# Editing a nanobody against a fructose transporter subunit

An aspartate on the last helix of the Enterococcus PTS fructose transporter subunit IIB marks this binding site. Glutamates flank it, and a small hydrophobic patch and both ends of the chain lie nearby. The binder is a nanobody, and each mutant is made from the running best and compared with it. All structures and binding effects here are computed, not measured.

Target sequence: MTKIVAVTACIAGIAHTYMAKANLEKFAKKKGLDIKVETQGAMGIENKLSISDVSEADVVIFAVDTNVSERGRFDGKPILTVGTSEVVKDGEETIDEAIALINK

Starting nanobody: QVQLQESGGGLVQPGGSLRLSCAASGFTFSHYAMSWVRQAPGEGREWVSSITSRGKSTYYADSVKGRFTIARDNVKNTLYLLMDSLKSDDTAVYYCARRSYTKPNKYDSWGQGTQVTVSS

Here is the predicted structure of the unmutated complex.
Amino acid sequence: MTKIVAVTACIAGIAHTYMAKANLEKFAKKKGLDIKVETQGAMGIENKLSISDVSEADVVIFAVDTNVSERGRFDGKPILTVGTSEVVKDGEETIDEAIALINK
Amino acid sequence: QVQLQESGGGLVQPGGSLRLSCAASGFTFSHYAMSWVRQAPGEGREWVSSITSRGKSTYYADSVKGRFTIARDNVKNTLYLLMDSLKSDDTAVYYCARRSYTKPNKYDSWGQGTQVTVSS
Repeated sequence: MTKIVAVTACIAGIAHTYMAKANLEKFAKKKGLDIKVETQGAMGIENKLSISDVSEADVVIFAVDTNVSERGRFDGKPILTVGTSEVVKDGEETIDEAIALINK
Repeated sequence: QVQLQESGGGLVQPGGSLRLSCAASGFTFSHYAMSWVRQAPGEGREWVSSITSRGKSTYYADSVKGRFTIARDNVKNTLYLLMDSLKSDDTAVYYCARRSYTKPNKYDSWGQGTQVTVSS
């Protein structure tokens, strides 16, 4: 079972953070993939990924326009980094790019 | 029924070019990332190239990078491999494969293959 974890974070506007999260969830579900998405914003971290969430993940997506807080949690995992606008425009492509990191 | 049918293989001299095609039917082609995988006689299968479902990103094995180009036409439900500067080491059966999303490193459908032979 392929498991994805993701972090969304945006400085241009709060809406992009949540729109990116929604698109990742939509397209992961469409492809039958398991996904859990943490958001990081001015007021802190929502839906924070646990140590076991990250440990069980096959790939990490950073859909971000700024630095990821507590980035060390993801050391050693395959990481795809994209901007939030790219995810909002084409979440399906983002999911395919992430899968390509684990299925060379 | 998922069906993948390769064509365009043949005999070509070193330095030559070929274009492989893979006709897809029985599934929504535009929803799947696709790959080319080759197998030389007596060898295991070797990944050659992959393309995302919308075609924005392409990936190549180091052995073919700069010489091969993967492309897709989601209107015609066709996958392509444009092969330039062919070498004897490229001799193999070339398979079109549909990527599986339920396992990280598995394909769930394969074509029958098309033979490419590079020989003087």

Numbering runs sequentially along each chain, without an antibody scheme. The aspartate is the target's Asp96. At the start, the nanobody's CDR2 loop meets it and its acidic neighbours, CDR1 touches target Lys30 and Lys31, and CDR3 reaches Asp96, the hydrophobic patch and the chain ends.

## T52I

The T52I mutant is predicted to lose affinity. In CDR2, Thr52 hydrogen-bonds to the target's Glu93 and rests against Glu93 and Asp96. Isoleucine has no hydroxyl to make that bond, which may be the cost, though the mutant has no reliable pose to inspect.

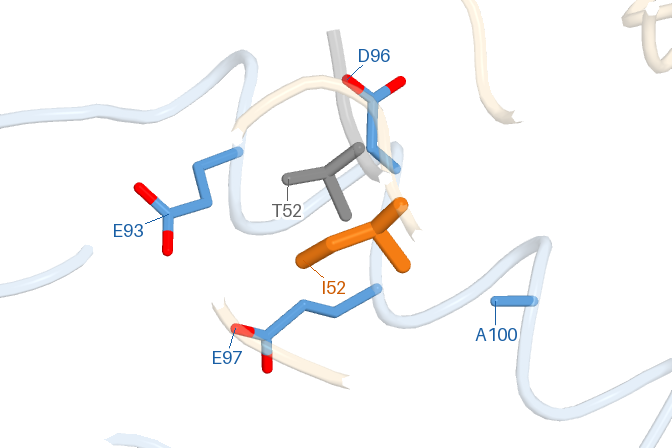
T52I, with the old side chain in gray, the new one in orange, and target Glu93, Asp96, Glu97 and Ala100 in blue. Dashes in these pictures mark polar contacts in a single prediction; a bond that most other predictions lack is treated as absent in the text.

## T52D

The predicted change in binding for T52D is a decrease. Aspartate would put a negative charge where threonine meets the target's Glu93 and Asp96. Repulsion is plausible, but the mutant's placement is uncertain.

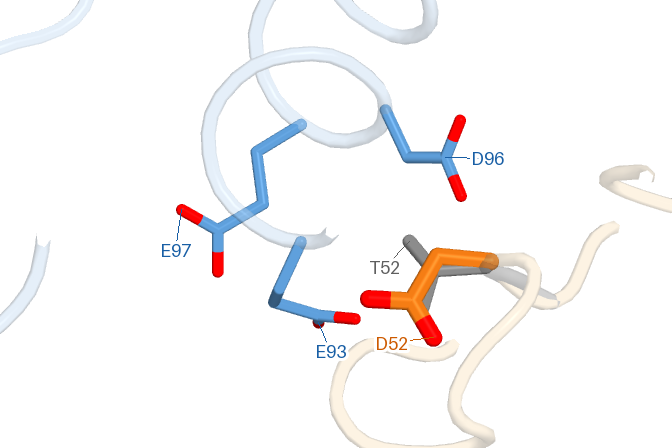
T52D laid onto the earlier design's pose, beside target Glu93, Asp96 and Glu97.

## S53R

With S53R, modelled target engagement falls below the running best. The binder's Ser53, also in CDR2, hydrogen-bonds to target Asp96 through both backbone and side chain. Arginine offers a complementary charge but yields no dependable pose, perhaps because it is too long for such a close fit.

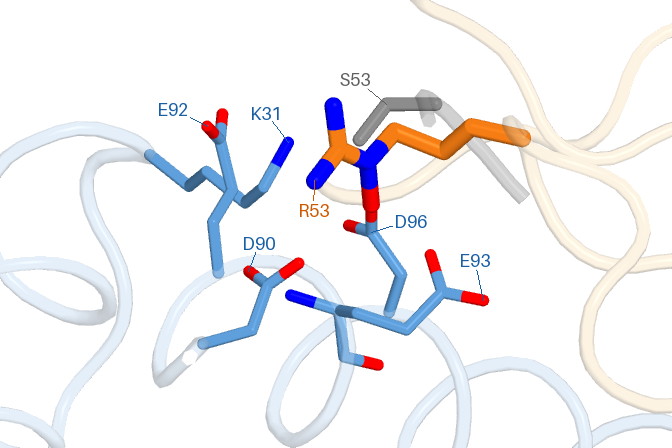
S53R with target Lys31, Asp90, Glu92, Glu93 and Asp96.

## S53D

Set against the running best, S53D is predicted to bind worse. No trustworthy complex emerges, but exchanging serine's hydroxyl for a carboxylate would remove a hydrogen-bond donor and confront target Asp96 with a like charge.

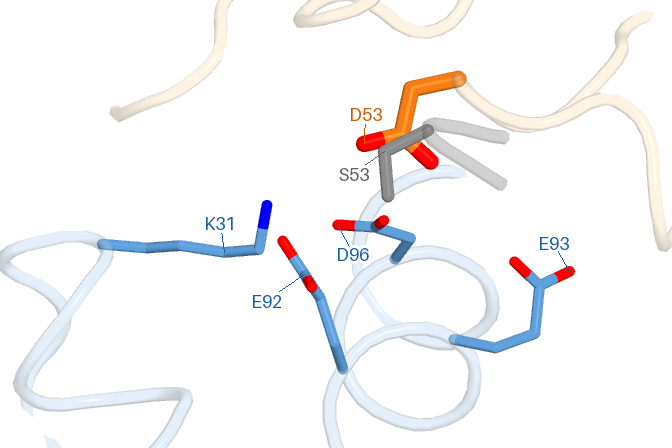
S53D with target Lys31, Glu92, Glu93 and Asp96.

## T52R

As far as predicted binding goes, T52R is about neutral. The nanobody adopts a different pose. In place of threonine's bond to target Glu93, the arginine forms a salt bridge with Glu97, hydrogen-bonds to Thr94 and the Glu86 backbone, and lies against Glu86, Glu93 and Glu97. These contacts may simply offset those given up, and the edit is not kept.

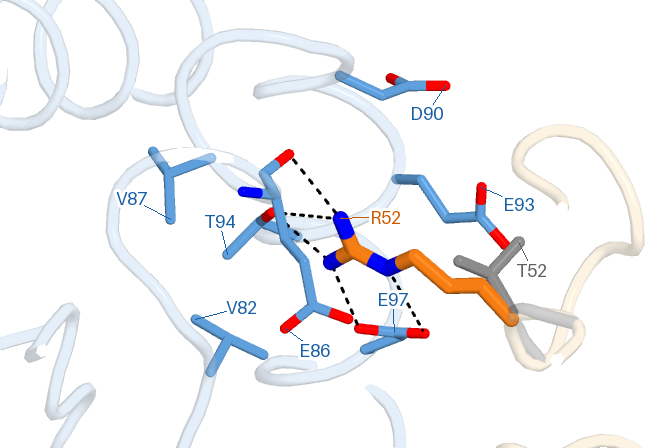
T52R with the old binder laid onto the new pose, near target Glu86, Glu93, Thr94 and Glu97.

## T52V

T52V seems to hurt predicted binding. Valine is nearly threonine's shape, with a methyl replacing the hydroxyl that bonds to target Glu93. Although the mutant cannot be placed confidently, the comparison suggests that the original pose depends on polarity here as well as shape.

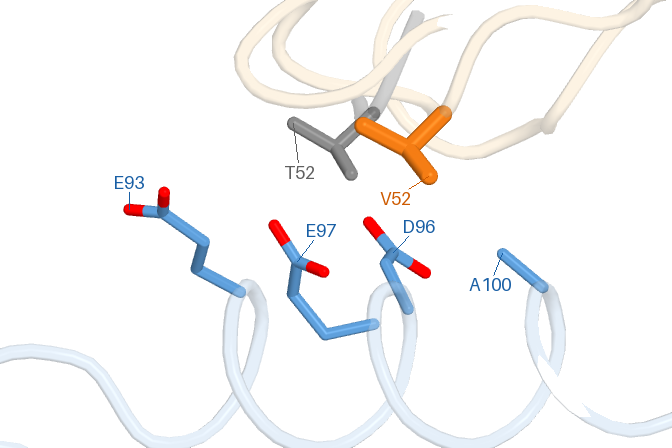
T52V with target Glu93, Asp96, Glu97 and Ala100.

## S53K

The S53K mutant loses affinity in the prediction. Like arginine at this position, lysine leaves the pose unresolved. A flexible positive charge is apparently a poor substitute for serine's short-range bonding to target Asp96. The starting nanobody remains the running best.

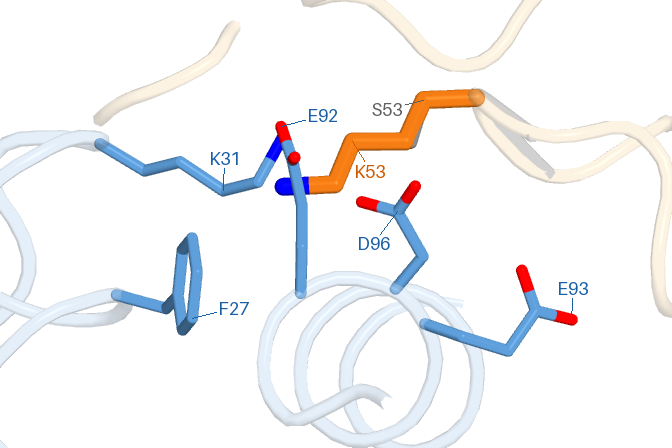
S53K laid onto the earlier design's pose, with target Phe27, Lys31, Glu92, Glu93 and Asp96.

## N105G

For N105G, the computed change in binding is a large increase. Asn105 in CDR3 has no lasting contact with the target, and glycine only grazes target Ile102 and Asn103.

The gains appear nearby: the binder's Thr102 now hydrogen-bonds to target Thr2, including backbone to backbone, and the binder's Pro104 settles against that same residue. Glycine allows backbone angles that other residues resist, so it may let the loop fit the target's N terminus. N105G is carried forward.

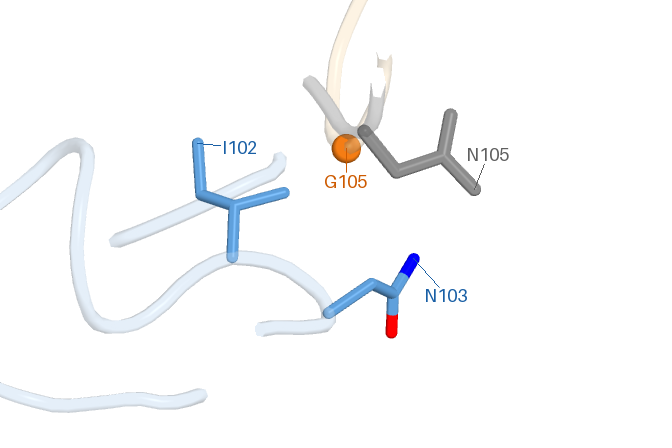
N105G with target Ile102 and Asn103.

## Y101T

Y101T sharply reduces predicted engagement relative to the running best. Tyr101 in CDR3 lies against target Lys31, Leu33, Asp96 and Ile99, hydrogen-bonds to Lys31 and Asp96, and bonds to Thr2 through its backbone. The mutant has no reliable pose. Threonine keeps a hydroxyl but probably lacks the reach and surface of the ring.

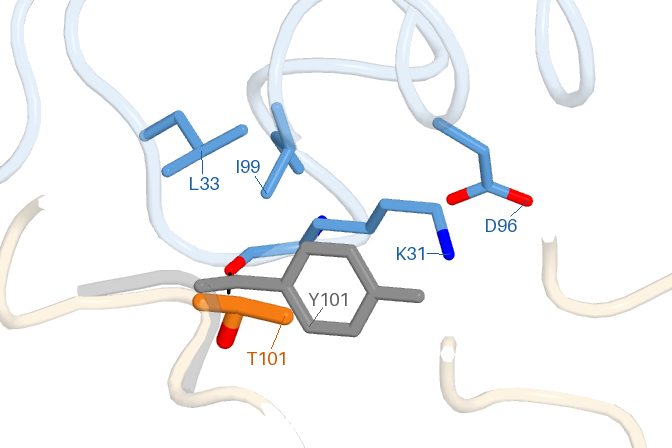
Y101T with target Lys31, Leu33, Asp96 and Ile99.

## A33I

Compared with the running best, A33I is predicted to bind far better. Ala33 in CDR1 only brushes target Asp96, whereas isoleucine presses against both Asp96 and Ile99. The larger hydrophobic side chain probably fills space that alanine leaves empty.

Elsewhere, binder Thr102 gains contact with target Met1, while binder Tyr101 loses its hydrogen bond to target Lys31. The running best becomes N105G/A33I.

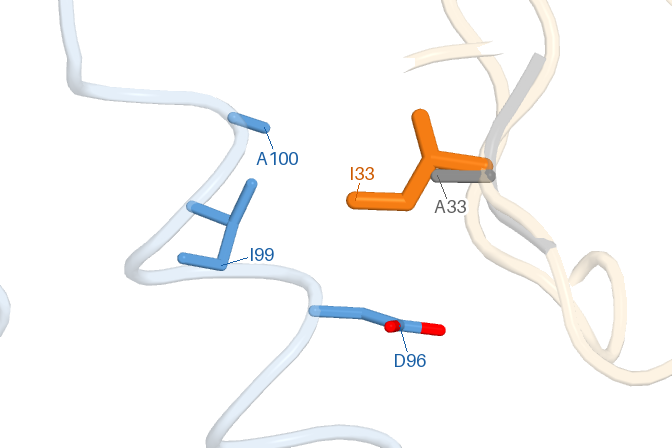
A33I with target Asp96, Ile99 and Ala100.

## R54K

For modelled binding to the target, R54K is roughly neutral. Arg54 in CDR2 forms a salt bridge with target Asp90. Lysine preserves it and also leans on Asp90 and Glu92, suggesting that either positive side chain serves. Arginine stays.

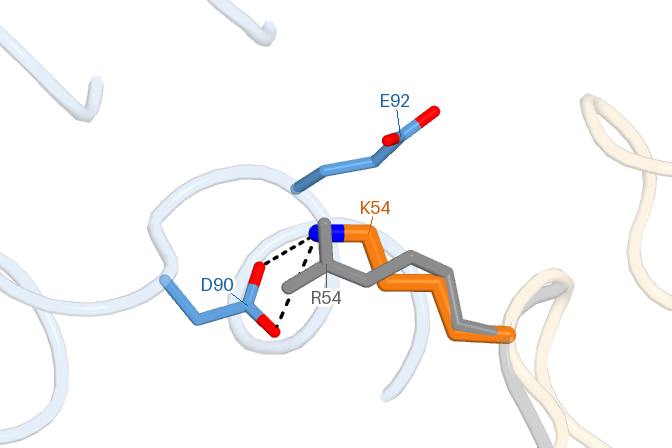
R54K with target Asp90 and Glu92.

## Y101L

Y101L appears to hurt computed binding badly. Leucine keeps the backbone bond to target Thr2 but loses tyrosine's packing against Lys31, Asp96 and Ile99, along with the hydrogen bond to Asp96. Contacts made by the binder's Thr102 and Pro104 also rearrange. Hydrophobicity alone does not seem enough to replace the ring and its hydroxyl.

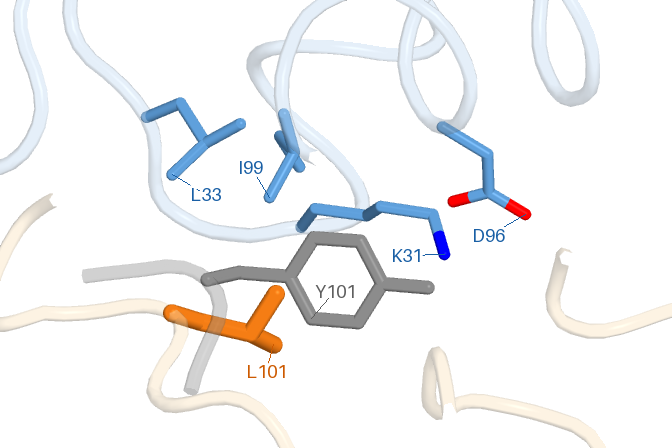
Y101L with target Lys31, Leu33, Asp96 and Ile99.

## Y107R

The Y107R mutant is expected to lose a great deal of affinity. Tyr107 in CDR3 merely skims target Lys104 and arginine makes no consistent contact, so direct contacts do not explain the drop.

Other binder residues shift: His31 loses its backbone bond to target Lys31, Tyr101 its packing against Asp96, and Thr102 its packing against Met1. In return, Ser57 rests on target Glu97 and Tyr101 regains its bond to Lys31. Tyr107 may help hold CDR3 in shape.

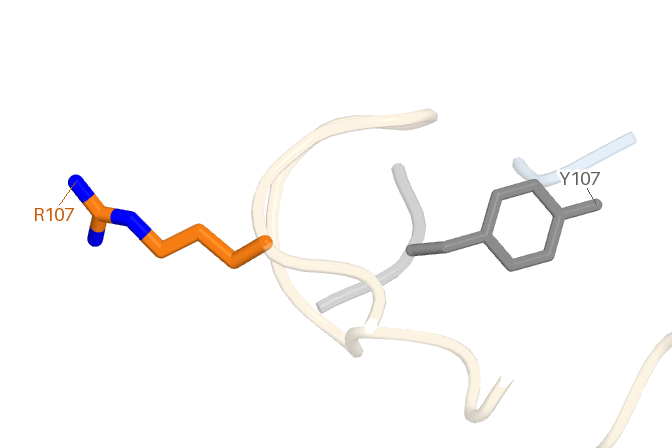
Y107R with the old binder laid onto the new pose and no target residue close enough to draw.

## Y101T again

Made this time on N105G/A33I, Y101T brings a large decrease in predicted binding. Threonine retains the backbone bond to target Thr2 and finds the Lys31 backbone. However, tyrosine's packing and its bond to Asp96 disappear, as does binder Thr102's packing against target Met1. The nanobody's Ile33 apparently cannot cover for the missing ring.

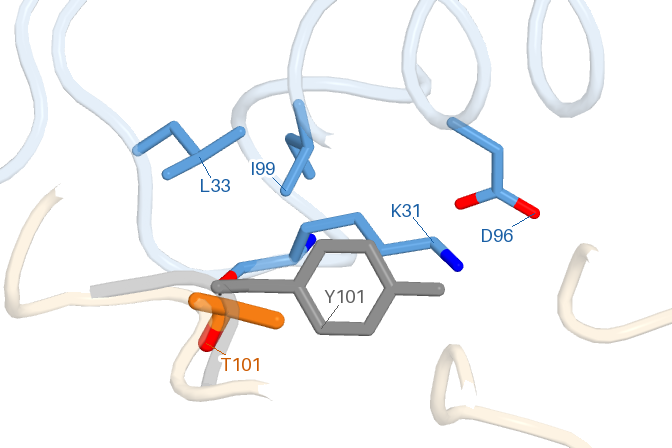
Y101T beside target Lys31, Leu33, Asp96 and Ile99.

## S53N

The modelled effect of S53N is weaker engagement than the running best. Asparagine keeps the backbone bond to target Asp96 and rests against it, but its side chain hydrogen-bonds to Glu92 instead. As with the other edits here, the likely cost is serine's hydroxyl bond to Asp96.

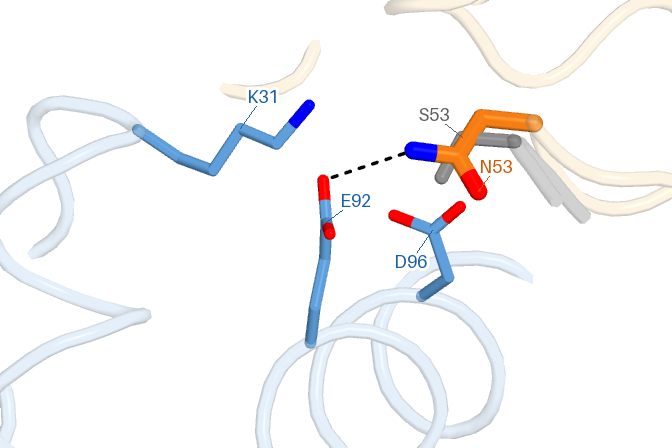
S53N with target Lys31, Glu92 and Asp96.

## K56R

Weighed against the running best, K56R is about equivalent in predicted binding. Lys56 in CDR2 forms a salt bridge with target Asp90 and lies along Glu93. Arginine pairs with Glu97 instead and adds hydrogen bonds to Thr94, the Glu86 backbone and, through its own backbone, Glu93.

The binder's Ser57 gives up its bonds to target Glu93, while the backbones of Ser53 and Arg54 gain them. The exchanges seem to balance, and lysine stays.

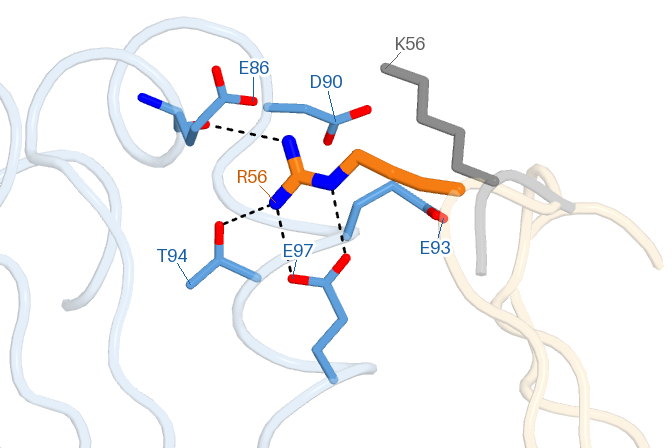
K56R with target Glu86, Asp90, Glu93, Thr94 and Glu97.

## What this target wants

The best design overall is N105G/A33I, predicted to bind far better than the start.

Final sequence: QVQLQESGGGLVQPGGSLRLSCAASGFTFSHYIMSWVRQAPGEGREWVSSITSRGKSTYYADSVKGRFTIARDNVKNTLYLLMDSLKSDDTAVYYCARRSYTKPGKYDSWGQGTQVTVSS

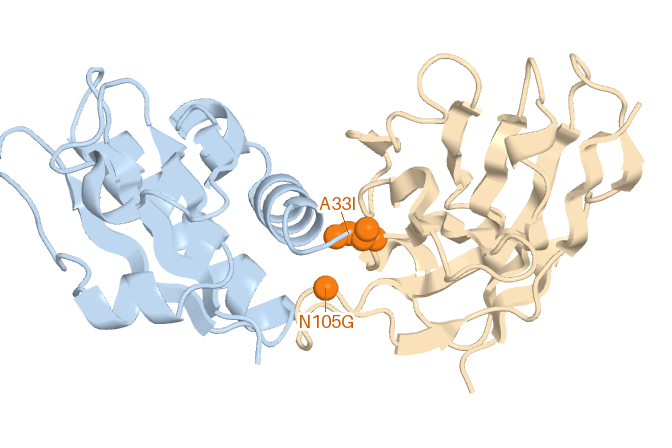
The whole final complex, with the target in pale blue, the binder in pale orange and the side chains that differ from the start as orange spheres.

Against the target's acidic helix, the predictions favor small hydroxyl-bearing side chains in CDR2: Thr52 for target Glu93 and Ser53 for target Asp96. The binder's Ser57 joins this network, though it is never edited. Positive residues at binder positions 54 and 56 reach nearby carboxylates, with lysine and arginine faring similarly.

Around target Asp96 and Ile99, the predictions favor isoleucine over alanine at binder position 33, and tyrosine at 101 for its combination of packing and hydrogen bonding. They also favor Gly105 and Tyr107, which hardly contact the target but may shape CDR3 so that it meets target Met1 and Thr2.

The edits to avoid, by these predictions, are aliphatic or acidic replacements at binder position 52, larger side chains at 53 even when their charge complements the target, threonine or leucine at 101, and arginine at 107.